# Nanobody mutations against a Salinicola DUF3077 protein

The target is a DUF3077 domain-containing protein from Salinicola.

Target sequence: MSQNITQPSIITLMRAADFEQISLVTTTRTFSICMNHNSAIAFGLEAAISRAVDAGECDGNTLQQMHAGAQLLAERLRQQARDMEELTGTLAALQSKARSHE

Starting nanobody, numbered sequentially along the chain: DVQLVESGGGSVQAGGSLRLSCAASGKSLSGYTVGWFRQAPGKEREGVAAGNDFGGDPYYADSVKGRFTVSLDNAENTVYLQMNSLKPEDTALYYCAARQSLFFISLSPEKYDYWGQGTQVTVSS

Predicted complex (target, then binder):
Amino acid sequence: MSQNITQPSIITLMRAADFEQISLVTTTRTFSICMNHNSAIAFGLEAAISRAVDAGECDGNTLQQMHAGAQLLAERLRQQARDMEELTGTLAALQSKARSHE
Amino acid sequence: DVQLVESGGGSVQAGGSLRLSCAASGKSLSGYTVGWFRQAPGKEREGVAAGNDFGGDPYYADSVKGRFTVSLDNAENTVYLQMNSLKPEDTALYYCAARQSLFFISLSPEKYDYWGQGTQVTVSS
């Protein structure tokens, strides 16, 4: 049962990713920036809803803006999940490739 | 779905500068990663730089770091490649390409779905 029990080091995976021209540092930093943008959209949406609740009214212009914000947030989260799935699959492939060279 | 047209290529002396443009139509580049690629005669196409609409740092090939800068203008739906301190080895046909991605940034050409026709850059010694 000695098959596939060895994991390549993070340094080995980073070198393999560089060879495949994927910057893990840039990708993870951009993920963080993306999450901050999502948070900003969510806070803006919550603030708009809170003002409407406090006023007891919401005009159509404000409702359209809240709907657009919610749509944007949903679309971004969905795409971000797909990006993460692709990155995970790519890293798994690089991990397998790095093992065959060690 | 998205059409890309490069412009701004030309001839320049070593040490000079050029600015390439990649104008997109059909869809907004918001939600896309845009990459710049180049192919010199007899060589394989290689990634130069890639970025997205998040305002995060673009990813650059080692050979161009510090000399090239990618930027995106969402209002004009256009990506730029500012090329400074040009060298004869930068001579190539430059392409822009796009893929639908928010944070997974790659300089691998096979990851990109939409391609422009290319613009020629020639750097004389």

Every structure and change in binding described here is a computational prediction, not an experimental observation.

## Step 1: L102S

L102S, in CDR3, is predicted to boost binding and becomes the baseline. Leu102 lies against the target's Arg76, Gln79 and Gln80, with its backbone hydrogen-bonded to Asp83. Serine gives up the packing, keeps the backbone bond and adds a side-chain bond to Asp83. Elsewhere, the binder's Ser101 loses its bond to Asp83, and Phe54 leaves the target's His37. A small hydroxyl probably suits these polar surroundings better than a hydrocarbon does.

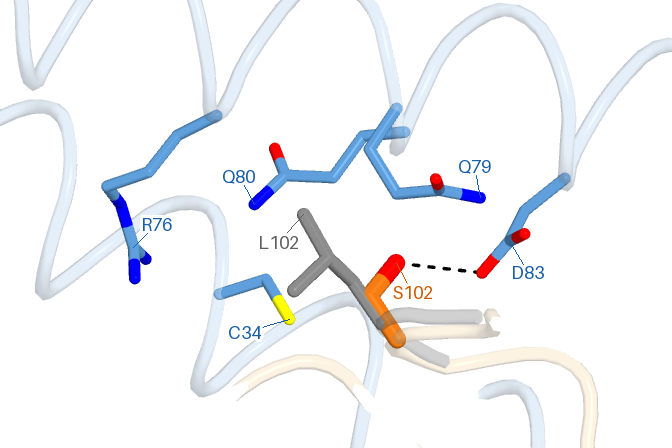
L102S beside the target's Arg76, Gln79, Gln80 and Asp83, with the old side chain gray, the new one orange and target residues blue. Dashes in these pictures mark polar contacts in a single prediction; the description keeps to bonds found in a majority of the models.

## Step 2: F104M

F104M ranks worse, so phenylalanine stays. In CDR3, Phe104 reaches the target's Ile22, Asp83, Glu86, Leu87 and Thr90, while methionine loses Ile22 and Asp83. A flexible chain seems to span the space between the target's loop and helix less well than a flat ring.

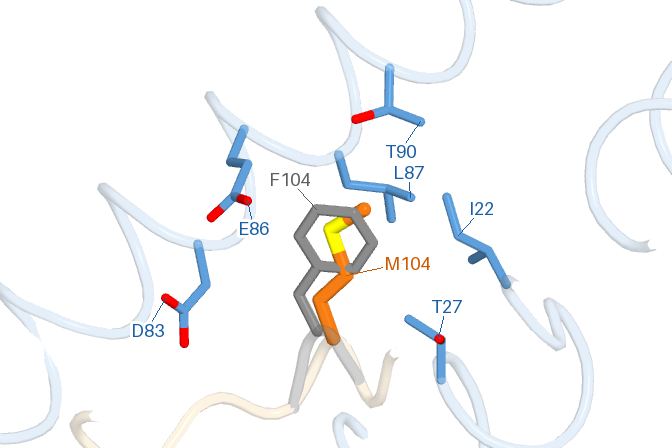
F104M with the target's Ile22, Asp83, Glu86, Leu87 and Thr90.

## Step 3: S101D

S101D is expected to hurt badly and is dropped. In this baseline, CDR3's Ser101 only grazes the target's Gln79 and Asp83. The mutant has no reliable modelled placement, but a larger side chain bringing negative charge next to Asp83 is a plausible cause.

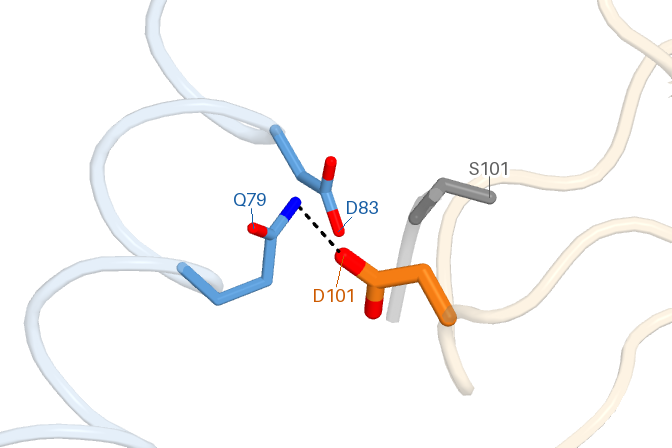
S101D near the target's Gln79 and Asp83.

## Step 4: R99K

R99K is predicted to be severely damaging, and arginine is retained. Arg99, in CDR3, forms a salt bridge with the target's Glu86. Lysine preserves the charge, yet the complex can no longer be modelled with confidence. The site may need arginine's longer reach or its broad hydrogen-bonding group.

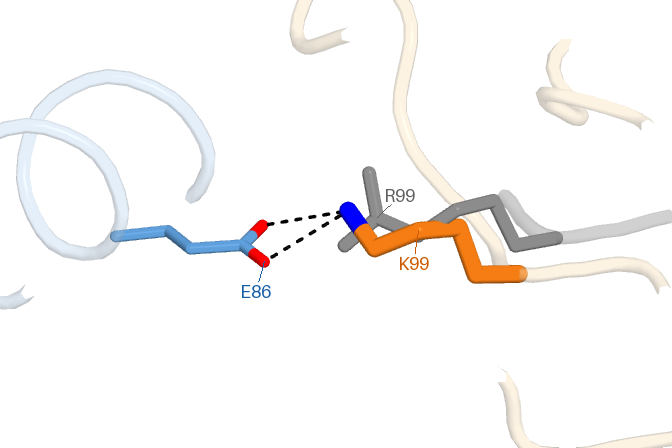
R99K and the target's Glu86.

## Step 5: P58R

With P58R, the nanobody is expected to be a weaker binder, so proline remains. Either residue at this CDR2 position merely brushes the target's Thr26. In CDR3, Ile105 gains a backbone hydrogen bond to the target's Thr27, Ser106 gains a bond to the backbone of Gln21, and Ser102 loses its side-chain bond to Asp83. These mixed changes do not clearly explain the result.

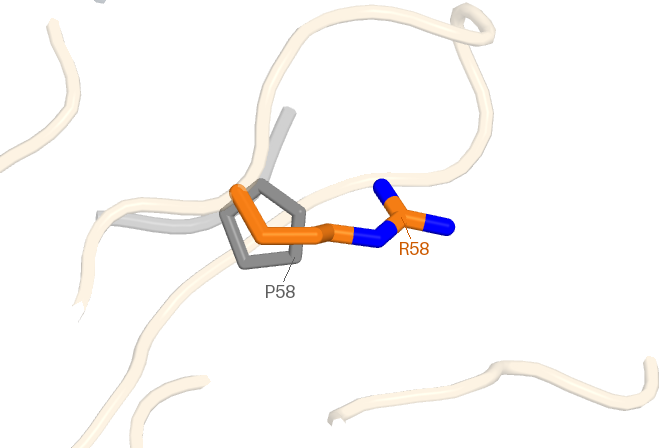
P58R, with no target residue close enough to be drawn.

## Step 6: L107Y

L107Y ranks better and joins L102S in the baseline. Leu107, in CDR3, rests against the target's Gln21 and shares a backbone-to-backbone hydrogen bond with it. Tyrosine keeps both and extends over Ile22 and Ser23, so fuller coverage of this loop is the likely benefit.

The surroundings shift too. The binder's Tyr59 leaves the target's Ile22 and gains a backbone bond to Thr26, while Phe103 replaces Phe54 against the target's Cys34. The side-chain bond to Asp83 passes from Ser102 back to Ser101, so that particular bond may not be the whole value of L102S.

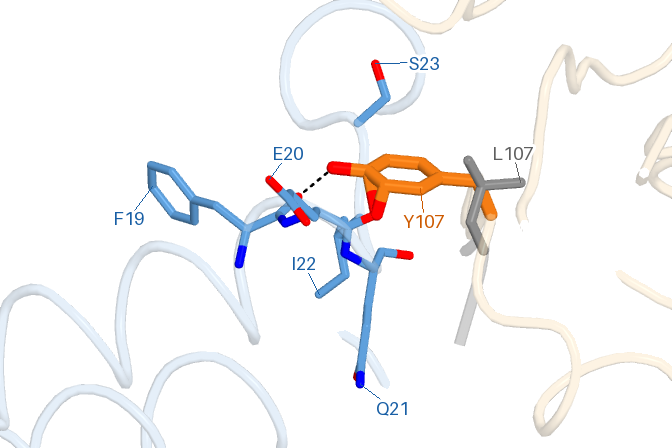
L107Y along the target's Gln21, Ile22 and Ser23.

## Step 7: F104R

F104R is predicted to diminish binding sharply and is discarded. Phe104 now contacts the target's Ile22, Asp83, Glu86 and Leu87, and the arginine variant yields no dependable complex. Despite the nearby acids, the site appears to favor a ring against Ile22 and Leu87 over a positive charge.

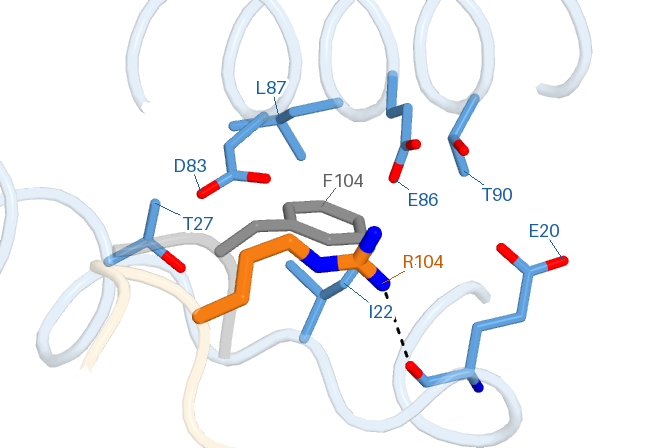
F104R amid the target's Ile22, Asp83, Glu86 and Leu87.

## Step 8: S106T

S106T is predicted to be tolerated, with essentially no change, and the baseline keeps serine. At this CDR3 position, both residues hydrogen-bond to the backbone of the target's Gln21. Threonine retains the hydroxyl, and its extra methyl seems to add nothing.

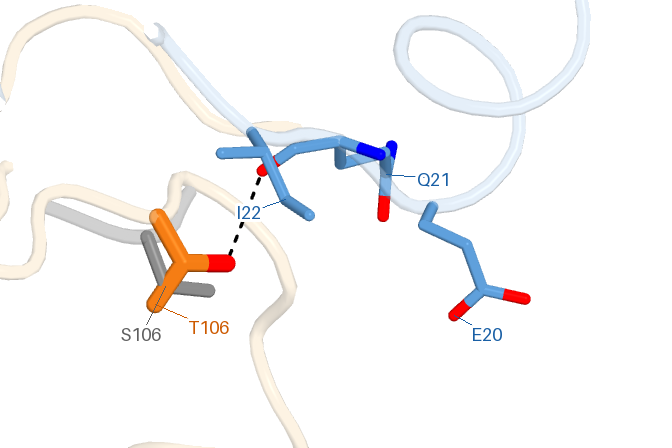
S106T beside the target's Glu20, Gln21 and Ile22.

## Step 9: Y107D

Y107D ranks far worse, so tyrosine stays. The model cannot settle on a binding arrangement for the mutant. Aspartate is presumably too short to cover the target's Gln21, Ile22 and Ser23 as Tyr107 does, and its charge may be unwelcome near Glu20.

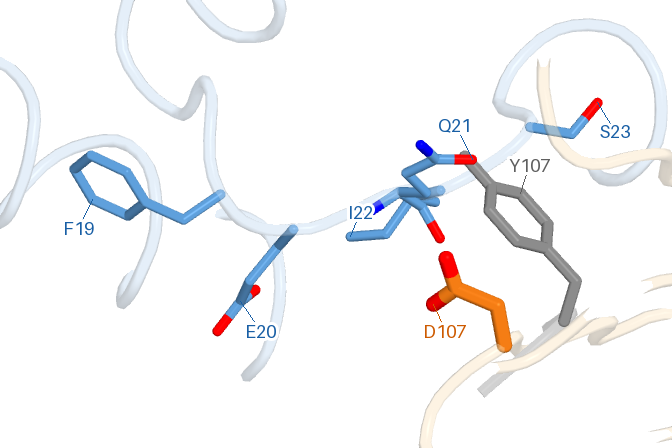
Y107D with the target's loop from Phe19 to Ser23.

## Step 10: I105E

I105E is expected to give a much weaker binder and is not kept. Ile105, in CDR3, nestles against the target's Thr26 and Thr27, while its backbone bonds to Thr27 and to the backbone of Ser23. No trustworthy placement emerges with glutamate. Pressing a carboxylate against this uncharged patch would probably cost hydration with little in return.

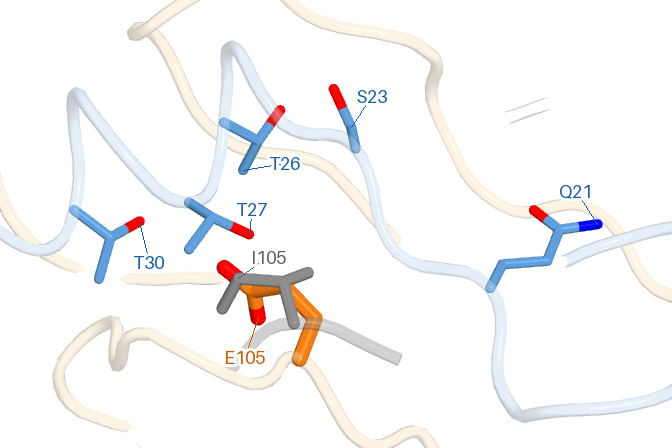
I105E near the target's Ser23, Thr26 and Thr27.

## Step 11: F103N

F103N is predicted to be highly damaging, leaving the baseline unchanged. CDR3's Phe103 lies among the target's Thr30, Phe31, Cys34, Gln80, Asp83 and Met84, with backbone bonds to Thr27 and Asp83. Asparagine loses Gln80, Met84 and the Thr27 bond. A small amide is apparently a poor filler for this partly hydrophobic site between helical segments.

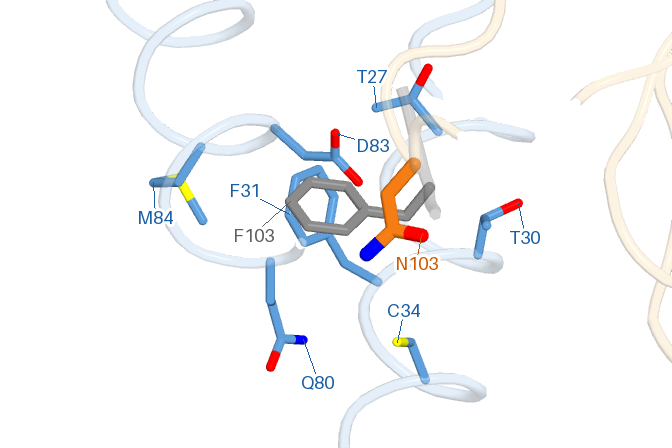
F103N among the target's Thr30, Phe31, Cys34, Gln80, Asp83 and Met84.

## Step 12: F103S

F103S also ranks far worse, and phenylalanine is retained. Serine loses the same target contacts as asparagine, along with Cys34. The binder's Ser102 regains its side-chain bond to Asp83, while Gln100 loses a backbone bond to the target's Gln79. Together, these variants suggest that position 103 needs hydrophobic bulk.

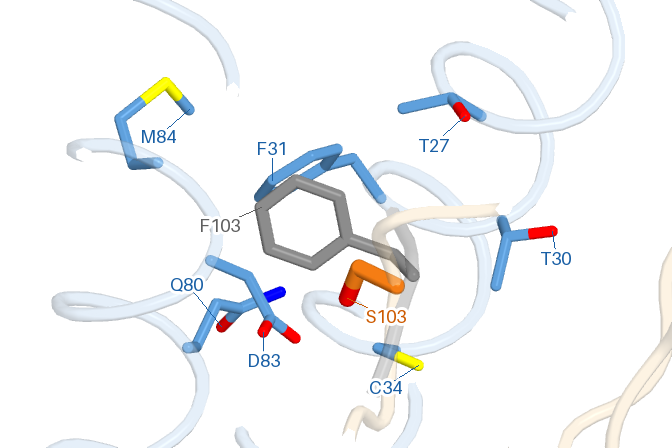
F103S with the target's Thr30, Phe31, Cys34, Gln80, Asp83 and Met84.

## Step 13: S106I

S106I is expected to hurt greatly and is set aside. Isoleucine has no hydroxyl to reproduce Ser106's bond to the backbone of the target's Gln21, and the mutant's position on the target is uncertain. Since threonine is branched too and is tolerated, the missing hydroxyl or the added bulk is the likelier cause.

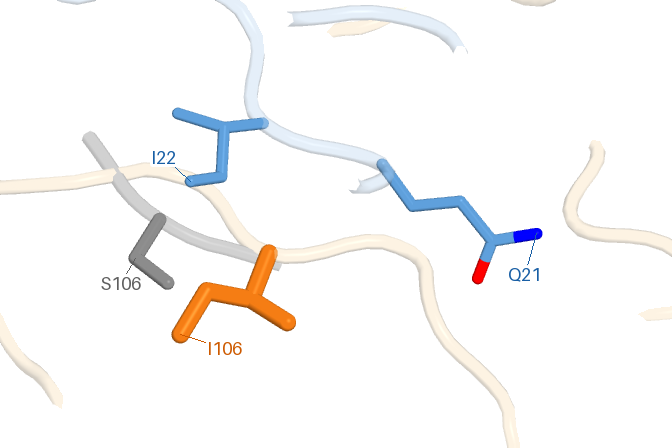
S106I next to the target's Gln21 and Ile22.

## Step 14: Y107R

Y107R is predicted to diminish binding, so Tyr107 remains. Arginine preserves the backbone bond to the target's Gln21 but loses the packing along Gln21, Ile22 and Ser23. The binder's Tyr59 picks up Gln21 and Ile22 while losing its Thr26 bond. Phe104 also slips off the target's Asp83, and Ser108 off Gln21. Length alone seems unable to replace the ring.

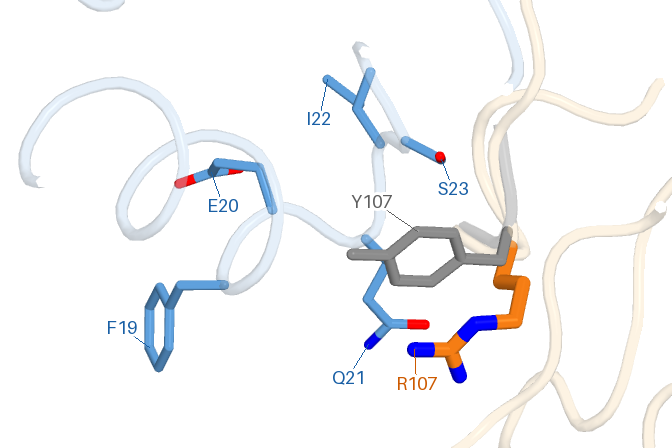
Y107R beside the target's Glu20, Gln21, Ile22 and Ser23.

## Step 15: S101H

S101H ranks much worse and is dropped. Ser101 now hydrogen-bonds to the target's Asp83, whereas histidine only skims Asp83 and Gln79. The binder's Ser102 takes up a bond to Asp83, and Phe54 meets the target's Thr30 and Cys34. However, Phe103 loses Cys34, and the backbone bonds from Tyr59 to Thr26 and from Gln100 to Gln79 disappear. Considered alongside aspartate, this points to a position that prefers a small, neutral hydrogen-bond donor.

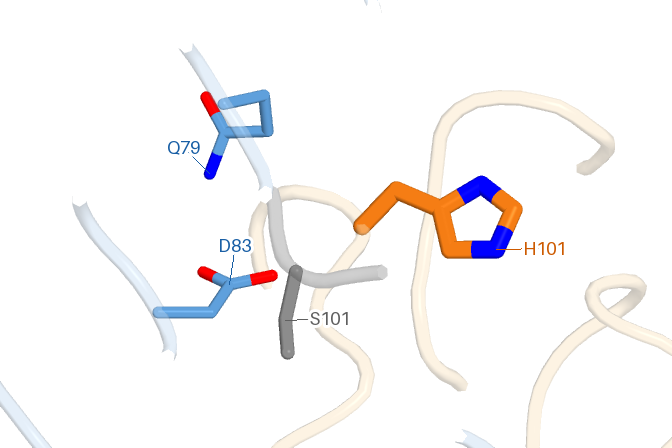
S101H near the target's Gln79 and Asp83.

## Step 16: F104Y

F104Y is predicted to be advantageous and enters the baseline. Tyrosine keeps the ring's contacts with the target's Ile22, Asp83, Glu86 and Leu87, and also touches and hydrogen-bonds to Thr90. The binder's Gln100 loses its backbone bond to Gln79. Unlike methionine or arginine, tyrosine preserves the aromatic shape, and its hydroxyl's new partner probably accounts for the gain.

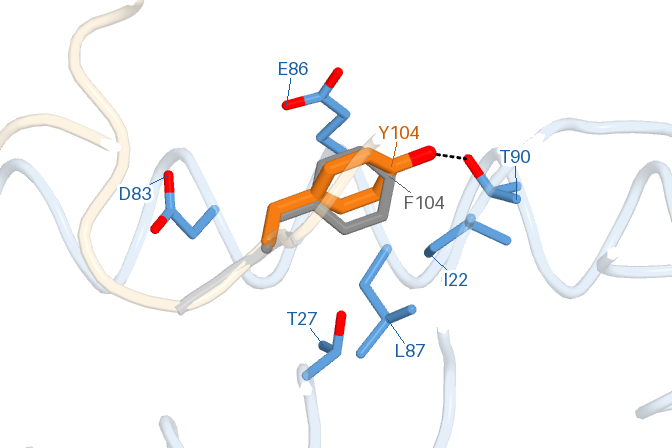
F104Y with the target's Ile22, Asp83, Glu86, Leu87 and Thr90.

## The resulting design: L102S + F104Y + L107Y

The best design carries L102S + F104Y + L107Y. It is expected to be a far stronger binder than the starting nanobody, and its interface is modelled with confidence.

Final sequence: DVQLVESGGGSVQAGGSLRLSCAASGKSLSGYTVGWFRQAPGKEREGVAAGNDFGGDPYYADSVKGRFTVSLDNAENTVYLQMNSLKPEDTALYYCAARQSSFYISYSPEKYDYWGQGTQVTVSS

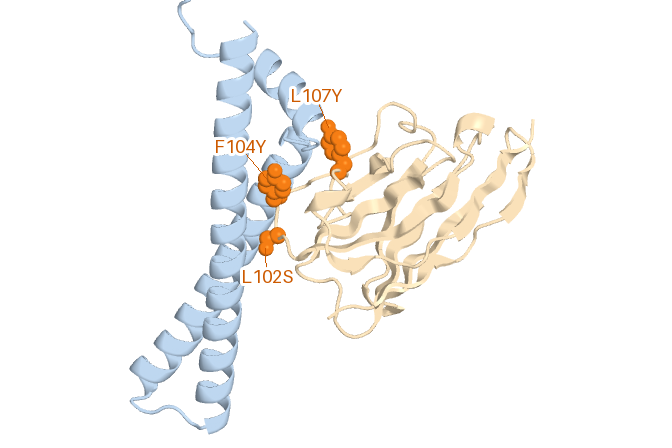
The whole final complex, with the target pale blue, the binder pale orange and the side chains that differ from the start as orange spheres.

## What this target wants from a binder

The predictions favor an interface carried by CDR3 and built around aromatic side chains. The binder's Phe103 fills the site by the target's Phe31, Cys34 and Met84. Tyr104 spans the target's Ile22 and Leu87 and bonds to Thr90. Tyr107 covers the target's Gln21 to Ser23 and, in the final model, also hydrogen-bonds to Asp18. Among these rings, Ile105 supplies a nonpolar side chain against the target's Thr26 and Thr27.

Around that core, the predictions favor small hydroxyl-bearing residues: serine at binder positions 101 and 102 beside the target's Asp83, and serine or threonine at 106 for the backbone of Gln21. Arginine is preferred at 99, where it pairs with the target's Glu86, as does the untested Lys111.

The changes predicted to hurt, and so to avoid, are small polar residues at 103, methionine at 104, charges at 101, 104, 105 or 107, histidine at 101, isoleucine at 106, lysine at 99 and arginine in place of Pro58.